Interviewer: The target is an adhesin from Jiulongibacter sediminis: MVSFTETAKKKILEALSQPGISESYALRLGLSGGACAGKYIIGFDQKAADDDKYFIDGIPVIIAKKHLMYLMGKKVDYKTENNESFFGIE

The starting nanobody, numbered sequentially, is: QVQLQESGGGLVQAGGSLRLTCALSERLRYAYKNGWFRQPPGKEREFVASLSMLLGDTHYTDSVKGRFTISRDNAENTLYLQMNSLKTEDTAVYYCAASWSGNLRSREDVDYWGQGTQVTVSS

Computed backbone of the complex, before any changes:
Amino acid sequence: MVSFTETAKKKILEALSQPGISESYALRLGLSGGACAGKYIIGFDQKAADDDKYFIDGIPVIIAKKHLMYLMGKKVDYKTENNESFFGIE
Amino acid sequence: QVQLQESGGGLVQAGGSLRLTCALSERLRYAYKNGWFRQPPGKEREFVASLSMLLGDTHYTDSVKGRFTISRDNAENTLYLQMNSLKTEDTAVYYCAASWSGNLRSREDVDYWGQGTQVTVSS
């Protein structure tokens, strides 16, 4: 299953608690484009019919059924480079 | 579907101010970073500013630092660009942009574009 560094977990939970973020939102992990050529997606979204919902380290996570196999064993990390912060999936 | 709709463009004299508004779809699922790009006459679309939805940090191209401010209202799902001390060199079509991943520094990083709003700065 997908894992999170402690820093990534903290940042995600803080972000989900912001005003204006409905309780129905969860962390979407997925792929954009074709499974072999796509890039990873990370963001906030609501569950759709082709998604499954997970709770991982207390984080509500949604993943489209067709994306799950490409996310197995991946780690979500929070990184800072050149004064810019971002999430990476490796 | 993700929709980005800009407004607030227009004609303004150099030294003036404008505030651009981008209405984001009520669904946040396509936006990890939001930003503004611009296309000056006869030039390629270039990065102006970005905001991380998850972290709130901002980045600006050097030519607008101290003059432009990007911000977001999560309750209204709206992205803003406050443009002060406008110069004729700021004349361009301004585009709202969203990205699900990585950095938002070049056109290739953008997953979703708005339709654009014209800003014209006269001397």
């Amino acid at each position: 299953m997908v894992s999170f560094t402690e820093t990534a977990k903290k940042k995600i939970l803080e972000a989900l608690s912001q005003p204006g973020i409905s309780e129905s939102y969860a962390l979407r992990l997925g792929l954009s484009g074709g499974a072999c050529a796509g890039k990873y997606i990370i963001g906030f979204d609501q569950k759709a019919a082709d998604d499954d919902k997970y709770f991982i380290d207390g984080i509500p996570v949604i993943i489209a059924k067709k994306h799950l196999m490409y996310l197995m064993g991946k780690k979500v990390d929070y990184k800072t480079e050149n004064n810019e912060s971002f999430f990476g999936i490796e | 579907q993700v929709q980005l709709q800009e407004s607030g463009g227009g004609l303004v004299q150099a030294g003036g101010s404008l505030r651009l508004t981008c209405a984001l779809s009520e669904r946040l699922r396509y936006a990890y970073k939001n930003g503004w790009f611009r296309q000056p006459p006869g030039k390629e679309r270039e990065f102006v500013a970005s905001l991380s939805m998850l972290l709130g940090d901002t980045h600006y191209t050097d030519s607008v630092k101290g003059r432009f401010t990007i911000s977001r209202d999560n309750a209204e799902n709206t992205l803003y660009l406050q443009m002060n001390s406008l110069k004729t060199e700021d004349t361009a079509v301004y585009y709202c942009a969203a990205s699900w991943s990585g950095n938002l520094r070049s056109r290739e990083d953008v997953d979703y574009w708005g339709q654009g709003t014209q800003v014209t700065v006269s001397s």

All structures and binding effects here are computed predictions, not measurements.

The first trial is S101I in the binder's CDR3, where serine grazes target K39 and Y40. How would you classify it?

Designer: As affinity-reducing in the prediction, so the starting design remains the reference. No reliable pose emerges, and the larger side chain may not fit in this setting.

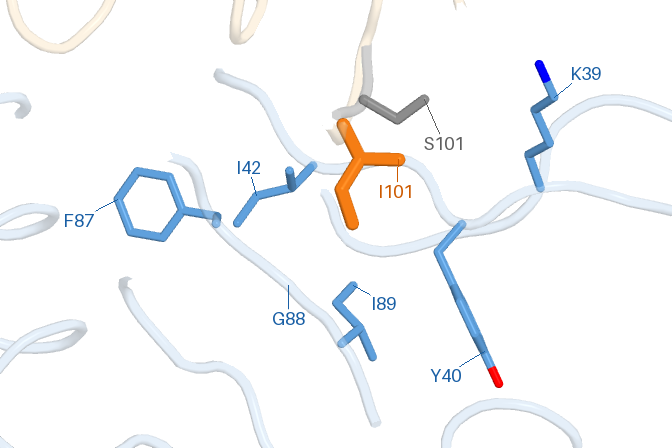
S101I near target K39 and Y40, with the old side chain gray, the new one orange and target residues blue. These views use one predicted model apiece and draw its polar contacts as dashes; the text follows the consensus of the predictions, so the two can differ.

Interviewer: CDR2's D57 brushes target S85. Is D57N favourable?

Designer: It is predicted to be neutral and is not kept. Asparagine hydrogen-bonds to the S85 backbone, apparently to little benefit.

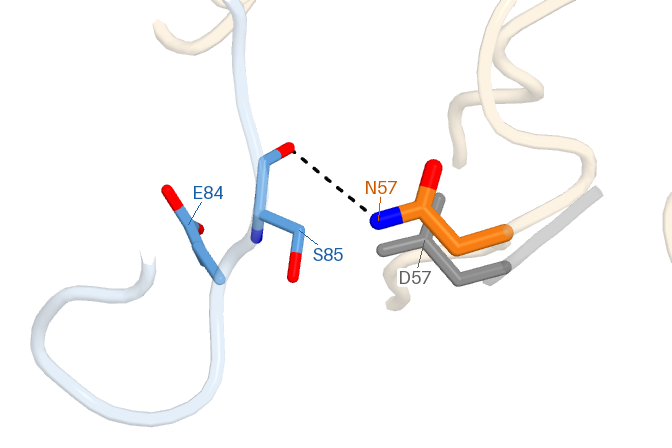
D57N beside target E84 and S85.

Interviewer: CDR2's L54 rests against target F44 and F87, while CDR3's S101 and E108 lightly touch target K39. Does L54Y+S101F+E108D weaken the interaction?

Designer: Yes, in the prediction. The binder has no dependable placement. Two new rings could crowd the interface, but no substitution can be singled out.

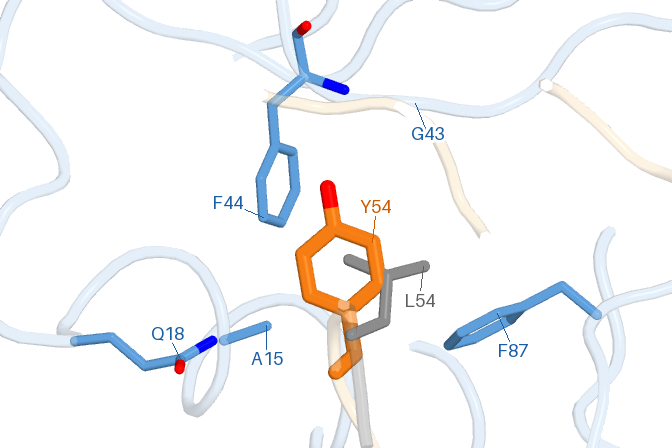
L54Y near target F44 and F87, with the variant laid onto the earlier design's pose.

Interviewer: How would you classify L54K alone, at that same aromatic patch?

Designer: As affinity-reducing, by prediction. The pose is uncertain, plausibly because a charged side chain suits two phenylalanines poorly.

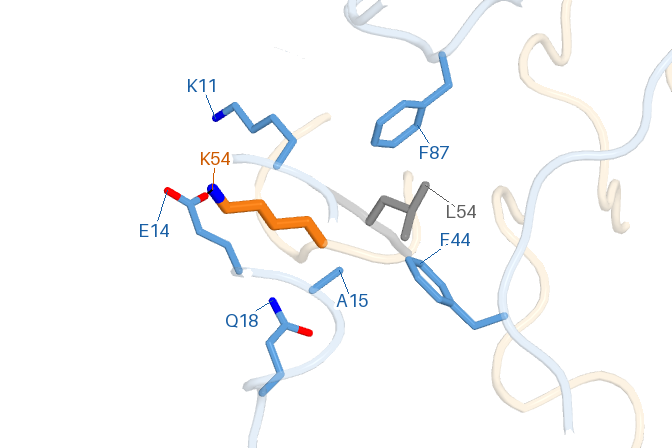
L54K near target K11, F44 and F87.

Interviewer: CDR3's W100 lies along target I41, I42 and G43, with a backbone hydrogen bond to I42. Is W100L favourable?

Designer: No, it is predicted to be unfavourable. No convincing complex forms; leucine probably covers too little of this strand.

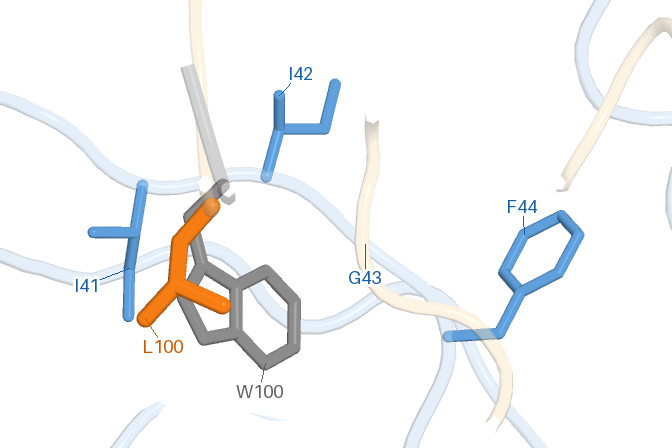
W100L along target I41 to F44.

Interviewer: Does S101K, replacing the serine that skims target K39 and Y40, weaken the interaction?

Designer: It is expected to. The pose becomes unreliable. As with isoleucine, size may matter, and lysine also brings a positive charge near K39.

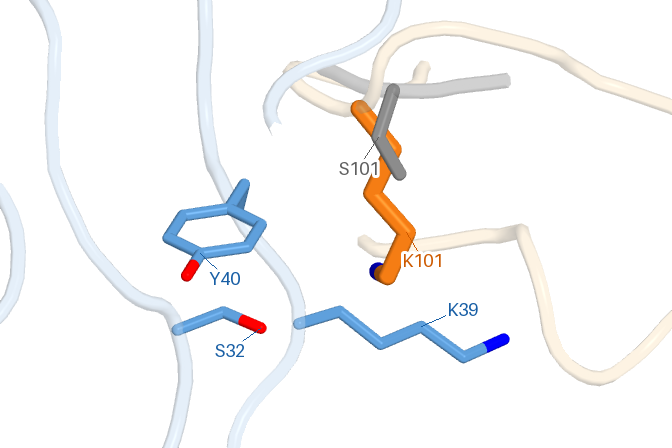
S101K near target S32, K39 and Y40.

Interviewer: L54H+D111S changes the leucine on target F44 and F87, and a CDR3 aspartate salt-bridged to target K39. Your classification?

Designer: Predicted affinity-reducing, with no settled pose. Either added polarity at the aromatic patch or removal of the salt bridge could be responsible.

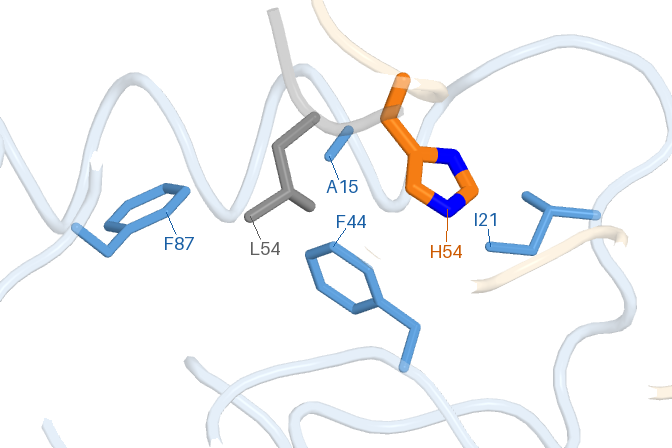
L54H near target A15, F44 and F87.

Interviewer: CDR1's L28 has no lasting contact, CDR2's H59 touches target E84 and hydrogen-bonds to target N83's backbone, and W100 covers the strand. Is L28F+H59N+W100I favourable?

Designer: No, the prediction is unfavourable, and the binder cannot be placed with confidence. Shrinking W100 is a suspect, given W100L, though the other substitutions may contribute.

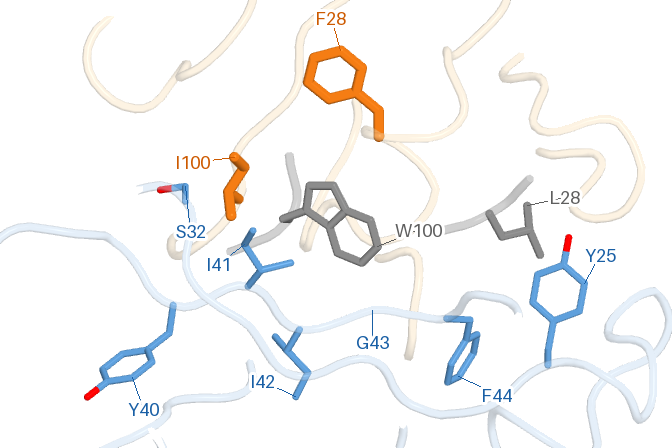
W100I and L28F, with target Y25 and I41 to F44.

Interviewer: CDR3's N103 leans on target E84. Does N103E weaken the interaction?

Designer: No, predicted binding is essentially unaffected, and the reference stands. Glutamate makes no steady contact, suggesting that the original one matters little.

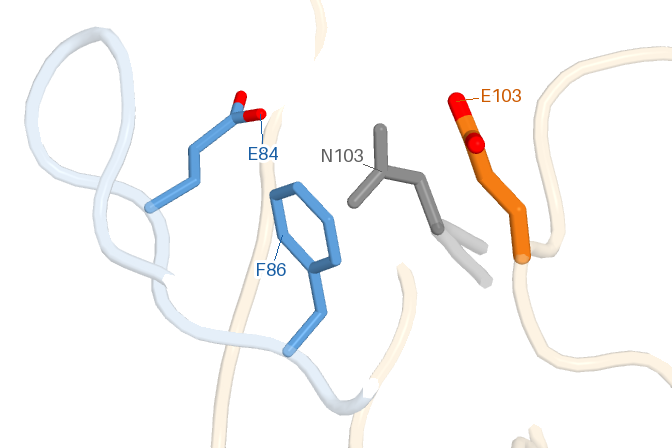
N103E near target E84 and F86.

Interviewer: CDR2's S52 has no consistent contact with the target. How would you classify S52N?

Designer: As affinity-enhancing in the prediction, so it becomes the reference. Asparagine just reaches target S85, and binder S101 now packs against target I41. These small changes don't clearly explain the gain.

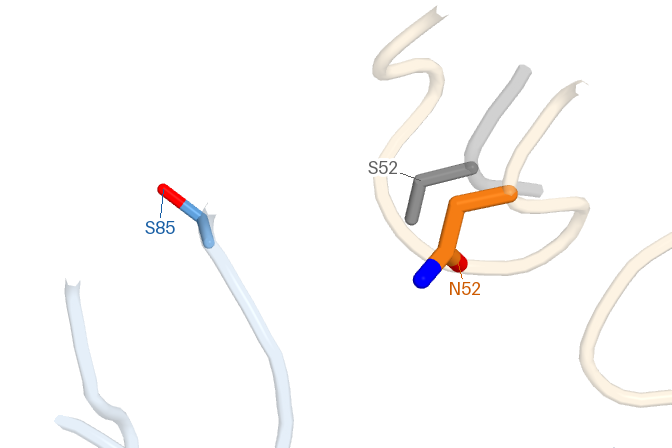
S52N beside target S85.

Interviewer: In this reference's CDR3, S99 and G102 make no steady contacts, while S101 hydrogen-bonds to target K39 and packs against it and I41. Is S99T+S101I+G102V favourable?

Designer: Yes, it is predicted to be favourable, and all three enter the reference. T99 still has no steady contact, and I101 touches target S32 and K39. V102 forms a backbone hydrogen bond with target Y40 and packs against Y40, I41, I42 and I89. Binder L54 gains target I42, W100 gains target F44, and binder D109 forms a salt bridge with K39.

Valine favours extended backbones and may help the loop pair with the target's strand, though its contribution is not isolated. S101I alone fares worse in the starting design, so context seems to matter.

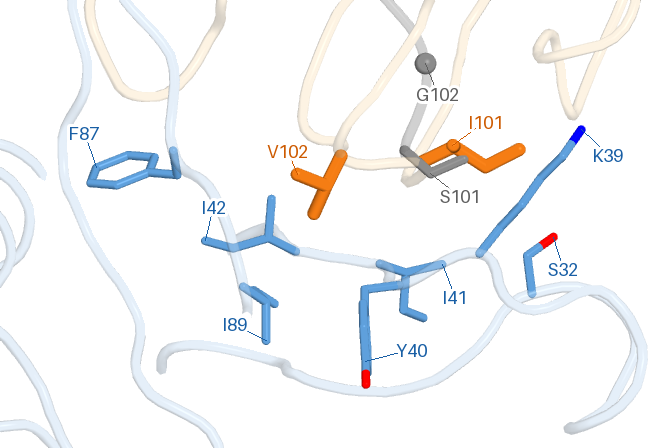
S101I and G102V with target K39, Y40, I41, I42 and I89.

Interviewer: W100 now spans target R28 and I41 through D45. Does W100R weaken the interaction?

Designer: Yes, predicted binding drops sharply. No trustworthy pose remains. Arginine lacks the broad ring surface and may be repelled by R28.

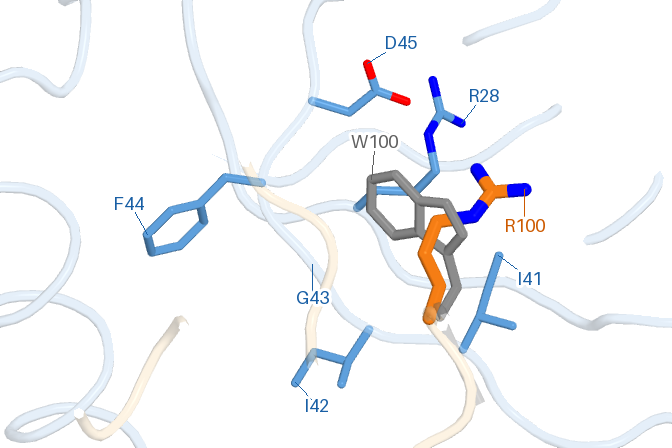
W100R near target R28, I42, F44 and D45.

Interviewer: CDR1's E26 hydrogen-bonds to target Y25, D57 does so to target S85, and L54 packs against target I42, G43, F44 and F87. How would you classify E26T+L54Q+D57N?

Designer: As strongly affinity-reducing in the prediction, with the pose unresolved. D57N is neutral in the starting design, so I suspect the polar glutamine or the change at E26.

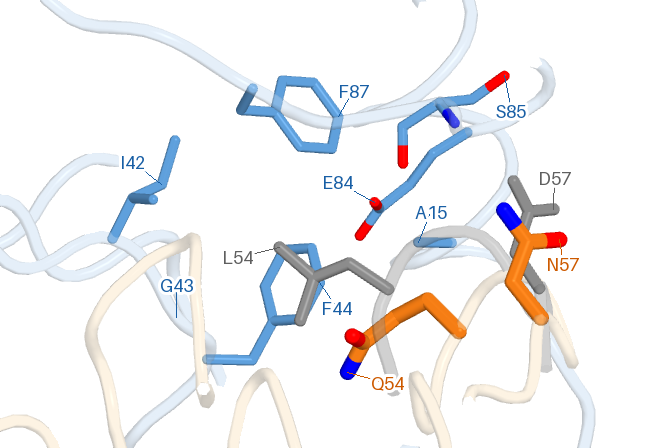
L54Q and D57N near target F44, S85 and F87.

Interviewer: CDR1's Y30 packs against target I21, Y25 and F44, and its backbone hydrogen-bonds to F44's. W100 lies on the strand. Is Y30F+W100R favourable?

Designer: No, it is predicted to be highly unfavourable. F30 has no steady contact, R100 keeps only target I41 and the backbone bond to I42, and binder V102 loses target I89. W100R alone fares badly too, so the role of tyrosine's hydroxyl remains unknown.

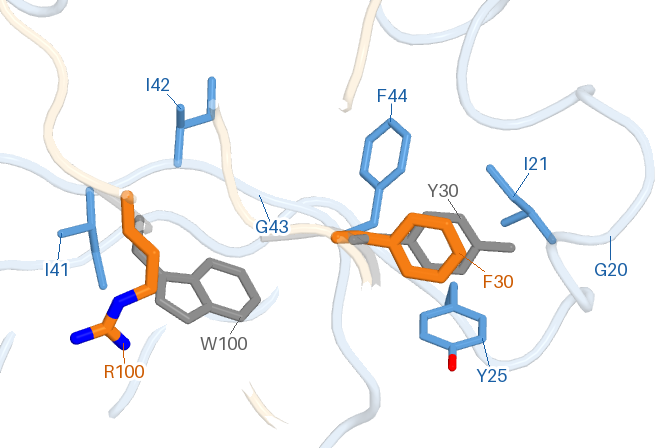
W100R and Y30F with target I21, Y25, I41, I42 and F44.

Interviewer: Y30R+N103D replaces that same tyrosine and an asparagine now grazing target F87. Does it weaken the interaction?

Designer: Yes, greatly, according to the prediction. No credible pose appears. Losing the ring's packing is the likelier cause, since the starting design tolerates an acid at binder position 103, but the two are not separated.

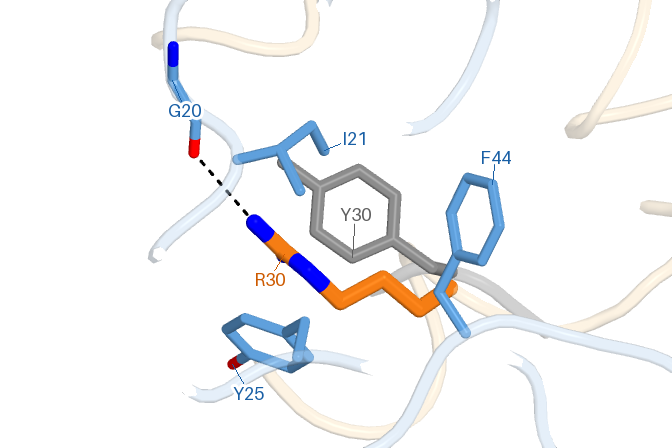
Y30R near target I21, Y25 and F44.

Interviewer: L54 sits on target I42, G43, F44 and F87, and its CDR2 neighbour L55 on target K11, Y78 and S85 through F87. How would you classify L54F+L55D?

Designer: As affinity-enhancing in the prediction, making it the new reference. F54 keeps leucine's contacts and adds target I12, A15 and L27. D55 gives up some packing but forms a salt bridge with K11 and a hydrogen bond to Y78. Binder N52 also bonds to Y78, M53 gains target F44 and V102 gains target F87, while I101 loses target S32.

Phenylalanine plausibly fills a hydrophobic pocket while aspartate suits its polar rim, though neither can be credited alone. The earlier tyrosine variant may suffer from its hydroxyl, its companion substitutions or its different background.

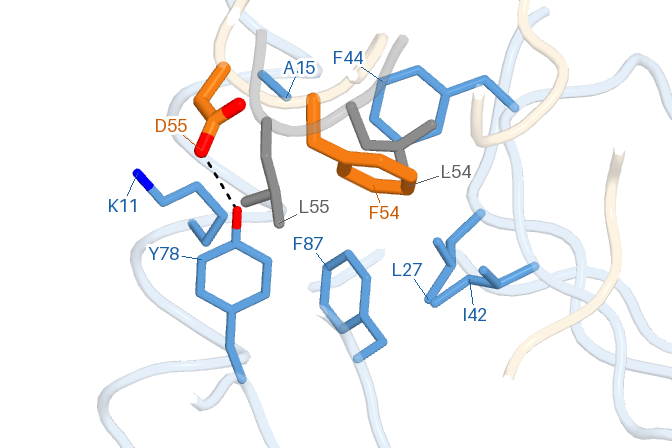
L54F and L55D with target K11, A15, L27, F44, Y78 and F87.

Interviewer: Which design is best overall?

Designer: The one carrying S52N+L54F+L55D+S99T+S101I+G102V, with a confidently modelled interface and far better predicted binding than the start: QVQLQESGGGLVQAGGSLRLTCALSERLRYAYKNGWFRQPPGKEREFVASLNMFDGDTHYTDSVKGRFTISRDNAENTLYLQMNSLKTEDTAVYYCAATWIVNLRSREDVDYWGQGTQVTVSS

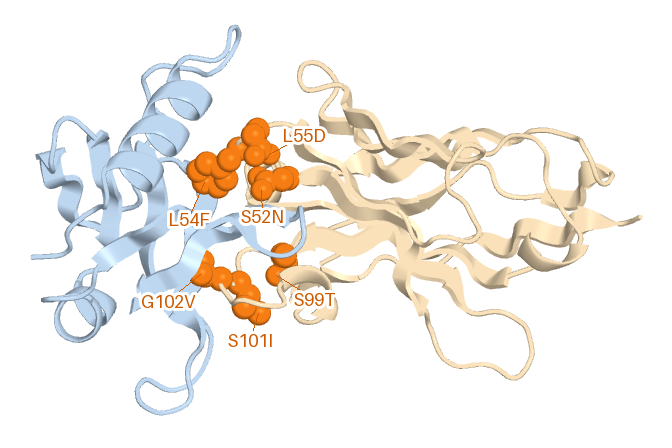
The final complex, with the target pale blue, the binder pale orange and side chains differing from the start as orange spheres.

Interviewer: What does this target want from a binder?

Designer: The predictions favour hydrophobic packing and backbone pairing along the target's Y40 to F44 strand. Binder W100 supplies a broad ring, V102 a compact branched side chain and Y30 another aromatic, each with a backbone hydrogen bond. Binder position 54 suits a nonpolar residue, phenylalanine in the best design, against target F44 and F87.

Around that core, the best design pairs opposite charges: binder D55 with target K11, D109 with target K39, K33 with target E84, and R27 with target D45, albeit near the like-charged target R28. It also has asparagine at binder position 52, bonded to target Y78.

The predictions argue against smaller or charged replacements for W100, against polar or charged residues at binder position 54 and, less certainly, against arginine at 30. Enlarging binder residue 101 is disfavoured on its own in the starting design, and isoleucine there appears in a better design only alongside other changes.